User: The target is a response regulatory domain-containing protein from Alphaproteobacteria. Its site mixes greasy side chains with positively charged ones. What chemical problem does that pose?

Target: MAVDYSKLSILIVEDDTFTRGLIRKVLKEIGVRSISESSNGKDGLMEVVRTRPDIVFCDIHMAPMNGKQFLQGVRGIKVKDVDKTPVIFLTGDADLSTVRFAKEHNVNGYLVKPISLAKLRDSIDAVVSSNVGMTQWLT

Starting minibinder: SRERLDRAAEEAVEVMSRIKEEDGSPELDEEVGLRAFREMKRIARKYGVDARALLARAFEENVGVVMYWAAALFFLLEEERNQ

Folding the sequences together gives this model.
């Protein structure tokens, strides 16, 4: 089964305007039509509640509220499965402390920059195929 | 008005901070989230301001209770969808 990207809602949480714009453009090329954006973790958390995205791409190094704090916030809201929102981290490198944090806090994926269409698509496909609640997005 | 919204936001921050202190948990369950939502609605009504505007304004004032604002927003949106 192939993923129907046009039915996905994706949130980008990234403070760098160039990187955020690049991700949006690539997601559109993949076929995602519902894309929301936030430039920091604080606004990102409110946007998760507002749009209830199927997947969040979140940069680790942001302010205020970095990506780790953002993830902790999402996982701490035990209301109507908000805490189960799939989150994929974006990082400039994959050091040991970041990998350990991701494993301990149930991050759903992990992309090392620079990002590409193939990396983004593969990460979306992996989340959709591994999340039982997302089977309605398969063709 | 801006003045009413600012006063409402001040009270909302104080109330949500009290809920956080009384709750004591690092996680926010549905009952506490509903309490946060009910208090946000009460304050919006008290000051005659729009509930979504109050949430937006209060959220800018204090990030320490951001989960409570997020939960209140969640229930507000669910209420609006069901109307």
């Amino acid at each position: 089964m192939a993923v129907d990207y046009s039915k996905l809602s994706i949130l980008i949480v990234e403070d760098d305007t160039f990187t955020r714009g690049l991700i949006r453009k690539v997601l559109k090329e993949i076929g995602v039509r519902s894309i929301s954006e936030s430039s920091n973790g604080k606004d990102g958390l409110m946007e998760v509640v507002r749009t209830r995205p199927d997947i969040v791409f979140c940069d680790i190094h942001m302010a205020p509220m970095n990506g780790k704090q953002f993830l902790q916030g999402v996982r701490g809201i035990k209301v109507k499965d908000v805490d189960k929102t799939p989150v994929i981290f974006l990082t400039g490198d994959a050091d040991l402390s970041t990998v350990r944090f991701a494993k301990e806090h149930n991050v759903n994926g992990y992309l090392v920059k620079p990002i590409s269409l193939a990396k983004l698509r593969d990460s979306i496909d992996a989340v959709v195929s591994s999340n039982v609640g997302m089977t309605q997005w398969l063709t | 008005s801006r003045e009413r919204l600012d006063r409402a936001a001040e009270e909302a921050v104080e109330v949500m901070s009290r809920i956080k202190e009384e709750d004591g948990s690092p996680e926010l369950d549905e009952e506490v989230g509903l309490r946060a939502f009910r208090e946000m609605k009460r304050i919006a009504r008290k000051y005659g301001v729009d509930a979504r505007a109050l949430l937006a304004r209060a959220f800018e004032e204090n990030v320490g209770v951001v989960m409570y604002w997020a939960a209140a927003l969640f229930f507000l949106l669910e209420e609006e969808r069901n109307q």

Reply: A binder must cover nonpolar surface while leaving nearby charges either wet or paired. All structures and binding effects discussed here are computed, not measured.

User: What does A70F do in the binder's fourth helix?

Reply: A70F scores below the start, which remains the running best. Neither docks convincingly, so contacts cannot explain the difference.

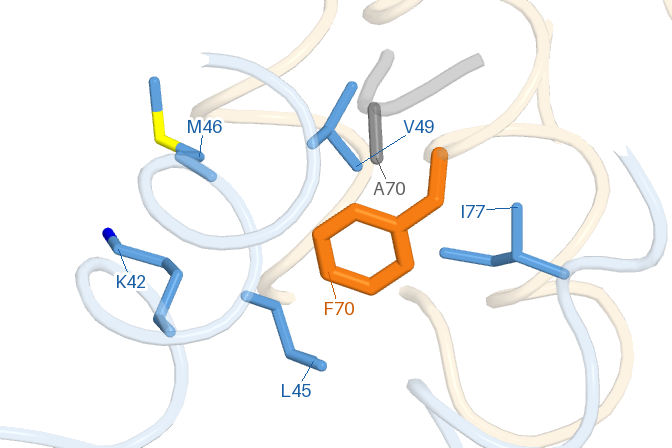
A70F near target K42, L45, M46, V49 and I77, with the old side chain gray, the new orange and target residues blue. Only one of the repeated predictions is pictured each time, with dashes for its possible hydrogen bonds; the text counts only contacts that most of the models share.

User: And L28Q+A70W, pairing a loop mutation with a larger ring?

Reply: This mutant is less likely to bind than the start, by the model. Its placement is also uncertain, leaving the cause open.

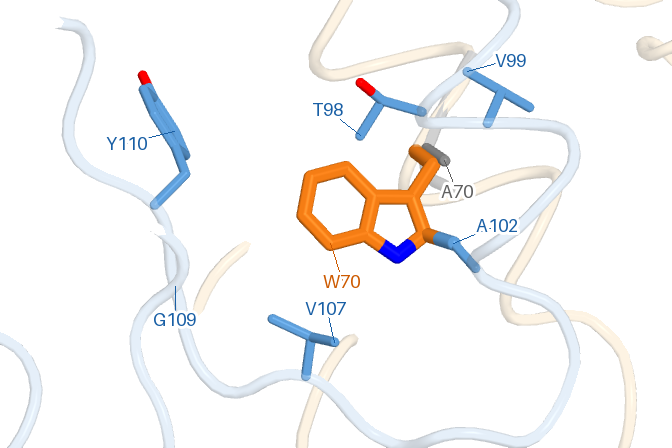
A70W near target T98, V99 and Y110, with the old binder laid onto the new pose.

User: What about F74V, also in helix 4?

Reply: Predicted affinity increases sharply, making F74V the running best. The binder now has a defined position, with V74 against target V49, V79 and K80. Compact valine probably fits where the aromatic ring is too bulky.

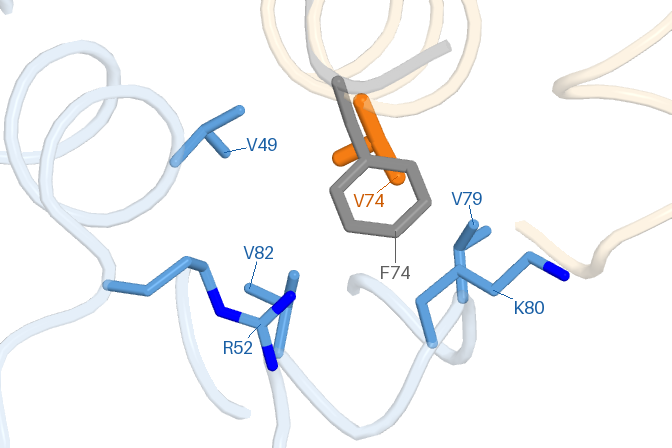
F74V beside target V49, V79 and K80.

User: Keeping V74, what does E60D do in helix 3?

Reply: It is predicted to diminish binding. E60 only grazes target K42, whereas D60 forms a salt bridge with it. However, binder F59 loses its backbone hydrogen bond to K42, and binder W69 leaves target M46. Those losses may outweigh the new charge pair.

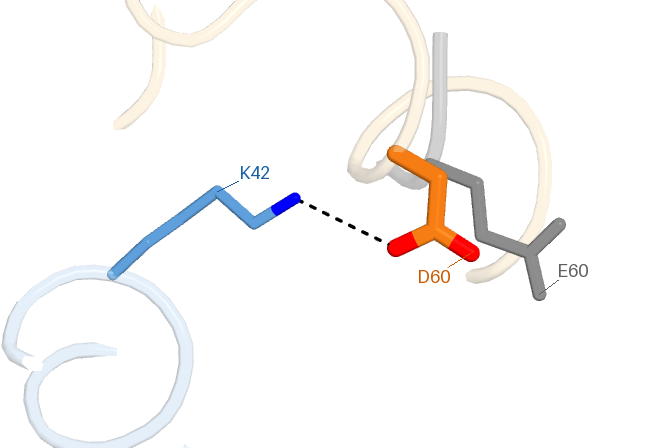
E60D beside target K42.

User: How does M67R fare in helix 4?

Reply: It scores far below the running best. M67 lies against target G73, G76 and I77, while the mutant has no reliable placement. Glycines leave a shallow surface that plausibly suits methionine better than a charged group needing water.

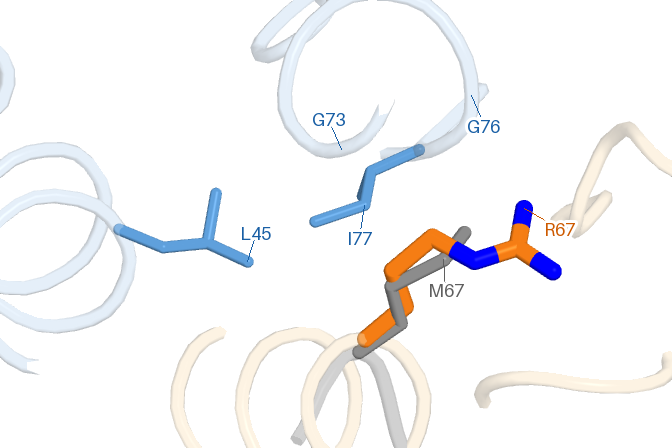
M67R near target G73, G76 and I77.

User: And F59I in helix 3?

Reply: Predicted affinity decreases steeply. Both side chains contact target K42 and M46, but the backbone hydrogen bond to K42 disappears, as does binder W69's contact with M46. Isoleucine branches close to the backbone, which may shift the helix.

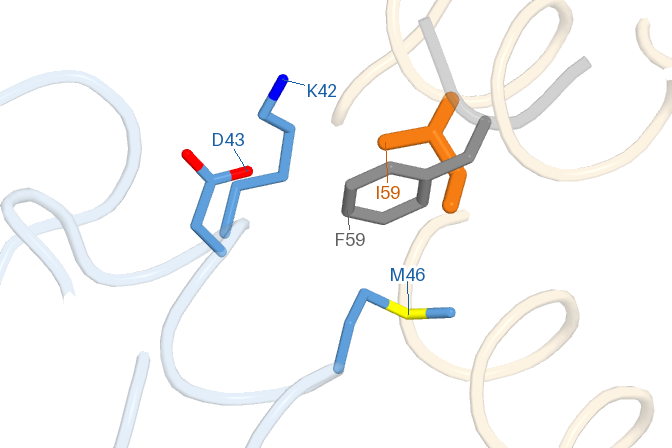
F59I beside target K42, D43 and M46.

User: What does L28Q do without A70W?

Reply: The model makes this mutant far less likely to bind. The binder's loop hydrogen-bonds through L28 to target G76 and K78, backbone to backbone; with Q28, docking becomes uncertain. Glutamine has the same backbone atoms, so leucine may help position the loop.

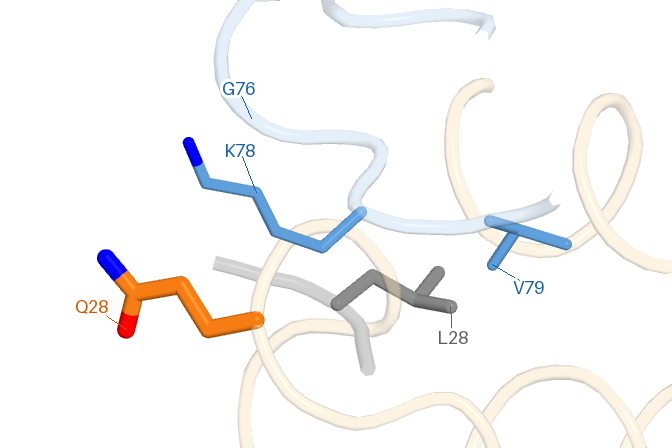
L28Q laid onto the earlier pose, near target G76, K78 and V79.

User: How about E27N+V74L, in that loop and helix 4?

Reply: The pair is predicted to diminish binding greatly. E27 rests against target K78, and V74 against V49, V79 and K80, but the mutant finds no clear seat. Lost negative charge or added bulk could be responsible; neither is isolated.

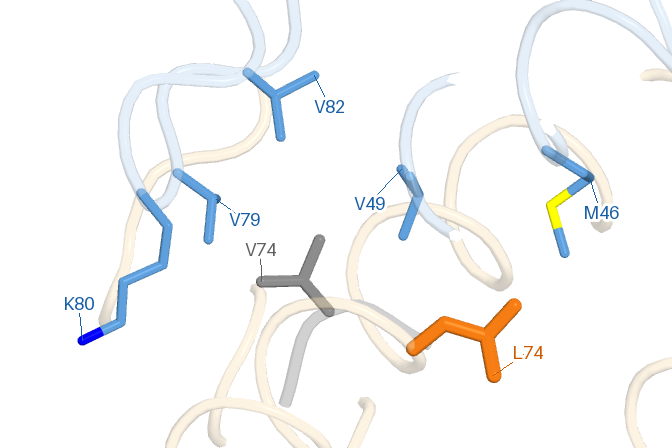
V74L laid onto the earlier pose, near target V49, V79 and K80.

User: And L28A+F75V, in the same two segments?

Reply: This mutant scores far below the running best. L28's backbone bonds and F75's contact with target V79 give way to an unresolved interface. Both mutations remove hydrophobic bulk, and either might matter.

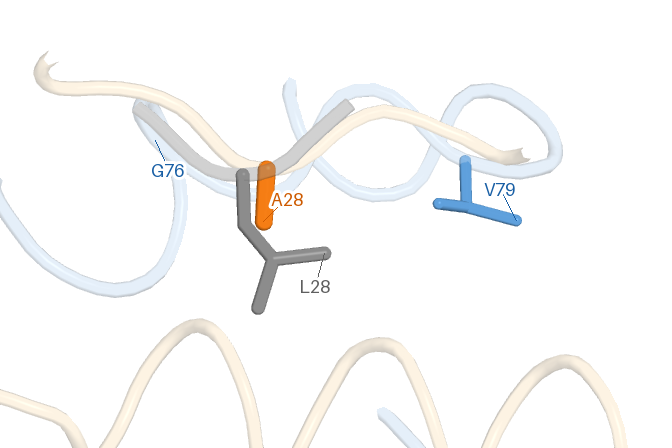
L28A near target G76 and V79.

User: What happens with L55S in helix 3?

Reply: Predicted affinity decreases sharply. L55 covers part of target M46, whereas the serine mutant cannot be placed reliably. A small polar side chain is probably a poor partner for methionine, and may also loosen the binder's fold.

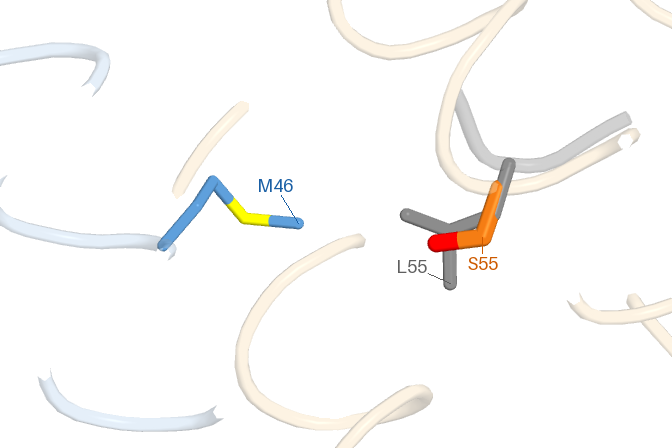
L55S beside target M46.

User: What about A56Y+W69L, in helices 3 and 4?

Reply: Together they are predicted to boost binding, and both join V74 in the running best. A56 has no consistent contact, while Y56 brushes target M46 and R50. L69 touches M46 more lightly than W69 does. Redistributing bulk around that methionine may help, though neither mutation can take the credit alone.

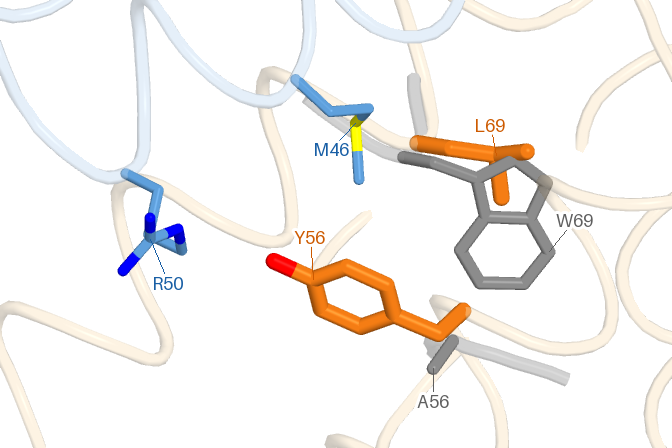
A56Y+W69L near target M46 and R50.

User: On that background, what does F59A do?

Reply: F59A scores far above the running best and is carried forward. F59 contacts target K42, D43 and M46, with a backbone hydrogen bond to K42; A59 merely skims K42. Meanwhile, binder V63 gains contact with target P64. Removing the ring may let the binder settle differently, in a way that the bulkier isoleucine perhaps cannot.

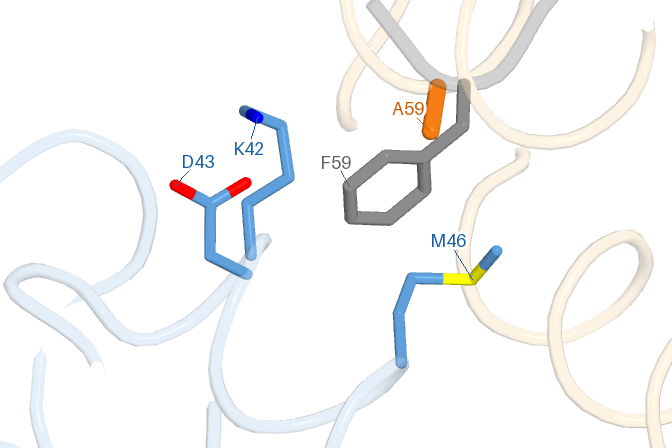
F59A beside target K42, D43 and M46.

User: And L28K+A59L?

Reply: By the model, this mutant is much less likely to bind. K28 keeps the backbone bonds to target G76 and K78. L59 presses on K42 and M46, but binder V63 loses target P64, and binder V66 loses M46. Renewed bulk at 59 could displace those neighbors, although K28 may contribute.

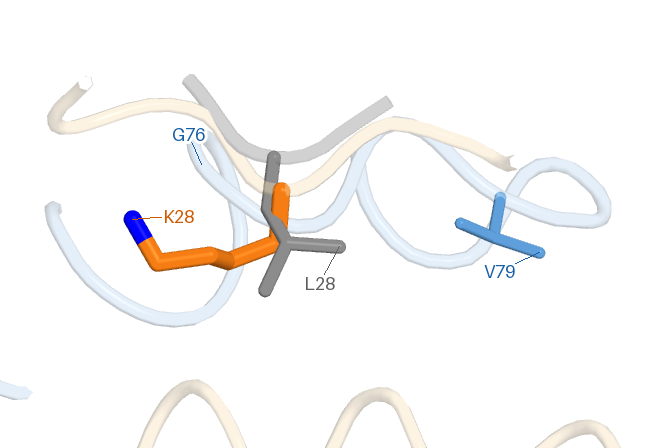
L28K near target G76 and V79.

User: What does A70E+F75R do in helix 4?

Reply: It is predicted to diminish binding severely. A70 lightly meets target L45, M46, V49 and I77, and F75 leans on V79; the mutant has no dependable docking. Either charge could be costly against these nonpolar partners.

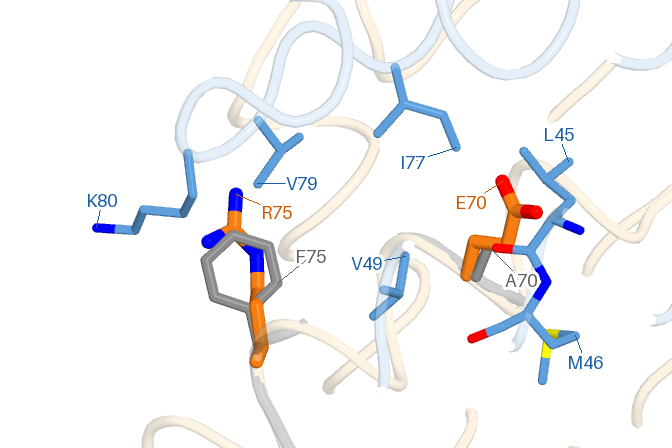
A70E+F75R laid onto the earlier pose, near target L45, M46, V49, I77 and V79.

User: How about P26D+L55I, in the loop and helix 3?

Reply: Predicted affinity is about unchanged, so the running best stands. Before and after, binder position 26 just reaches target G76, and 55 just reaches M46. These light contacts appear tolerant, and isoleucine, unlike serine, keeps 55 hydrophobic.

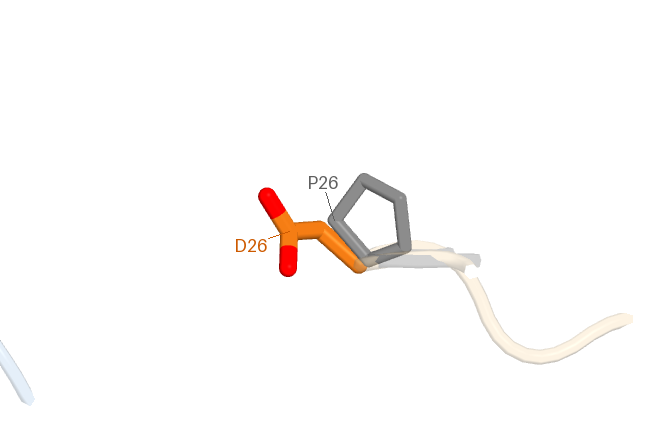
P26D, with no target residue close enough to be drawn.

User: And E30P+L73I, in helices 2 and 4?

Reply: The pair scores far below the running best. E30 skirts target K78, V79 and K80, and L73 sits against V49; the mutant's placement is unclear. Proline may disrupt its helix, or isoleucine may fit poorly, but the effects cannot be separated.

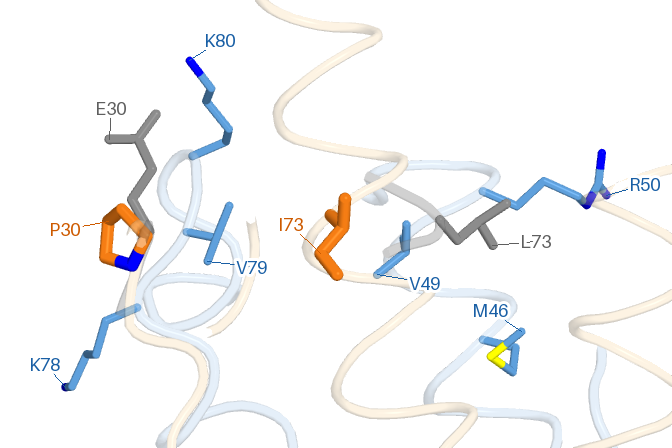
E30P+L73I laid onto the earlier pose, near target V49, K78, V79 and K80.

User: Which design is best overall?

Reply: A56Y+F59A+W69L+F74V, which scores far above the start and has a confidently predicted interface.

Final binder: SRERLDRAAEEAVEVMSRIKEEDGSPELDEEVGLRAFREMKRIARKYGVDARALLYRAAEENVGVVMYLAAALVFLLEEERNQ

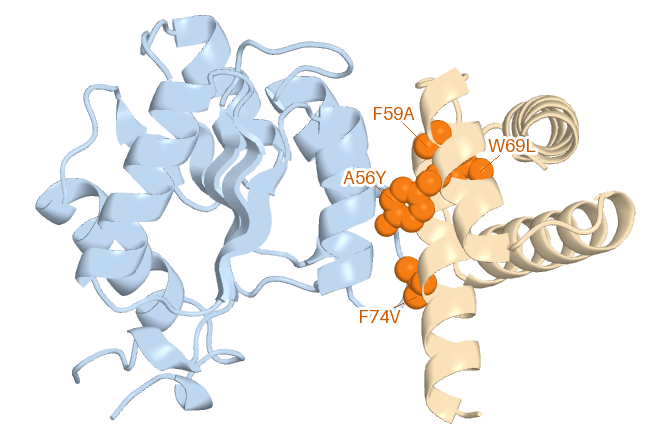
The final complex, with the target pale blue, the binder pale orange and side chains that differ from the start as orange spheres.

User: What does this target want from a binder?

Reply: The predictions favor a hydrophobic face on helix 4: binder V66 against target K42 and M46, M67 over G73, G76 and I77, L73 and L77 on V49, and F75 on V79. Binder Y56 also covers target M46, and V63 meets P64 and M65. The clearest size preferences are compact valine at 74 and small alanine at 59.

Polar groups complete the modelled interface. Binder L28 pairs its backbone with target G76 and K78, with leucine the favored side chain. Binder E27 lies along K78, and binder E78 forms a salt bridge with target K80.

The predictions argue against phenylalanine at binder position 74, bulk at 59, arginine at 67, serine at 55 and glutamine at 28. Less certainly, they disfavor large residues at 70 and charges at 70 or 75. An added salt bridge need not help when neighboring contacts are lost.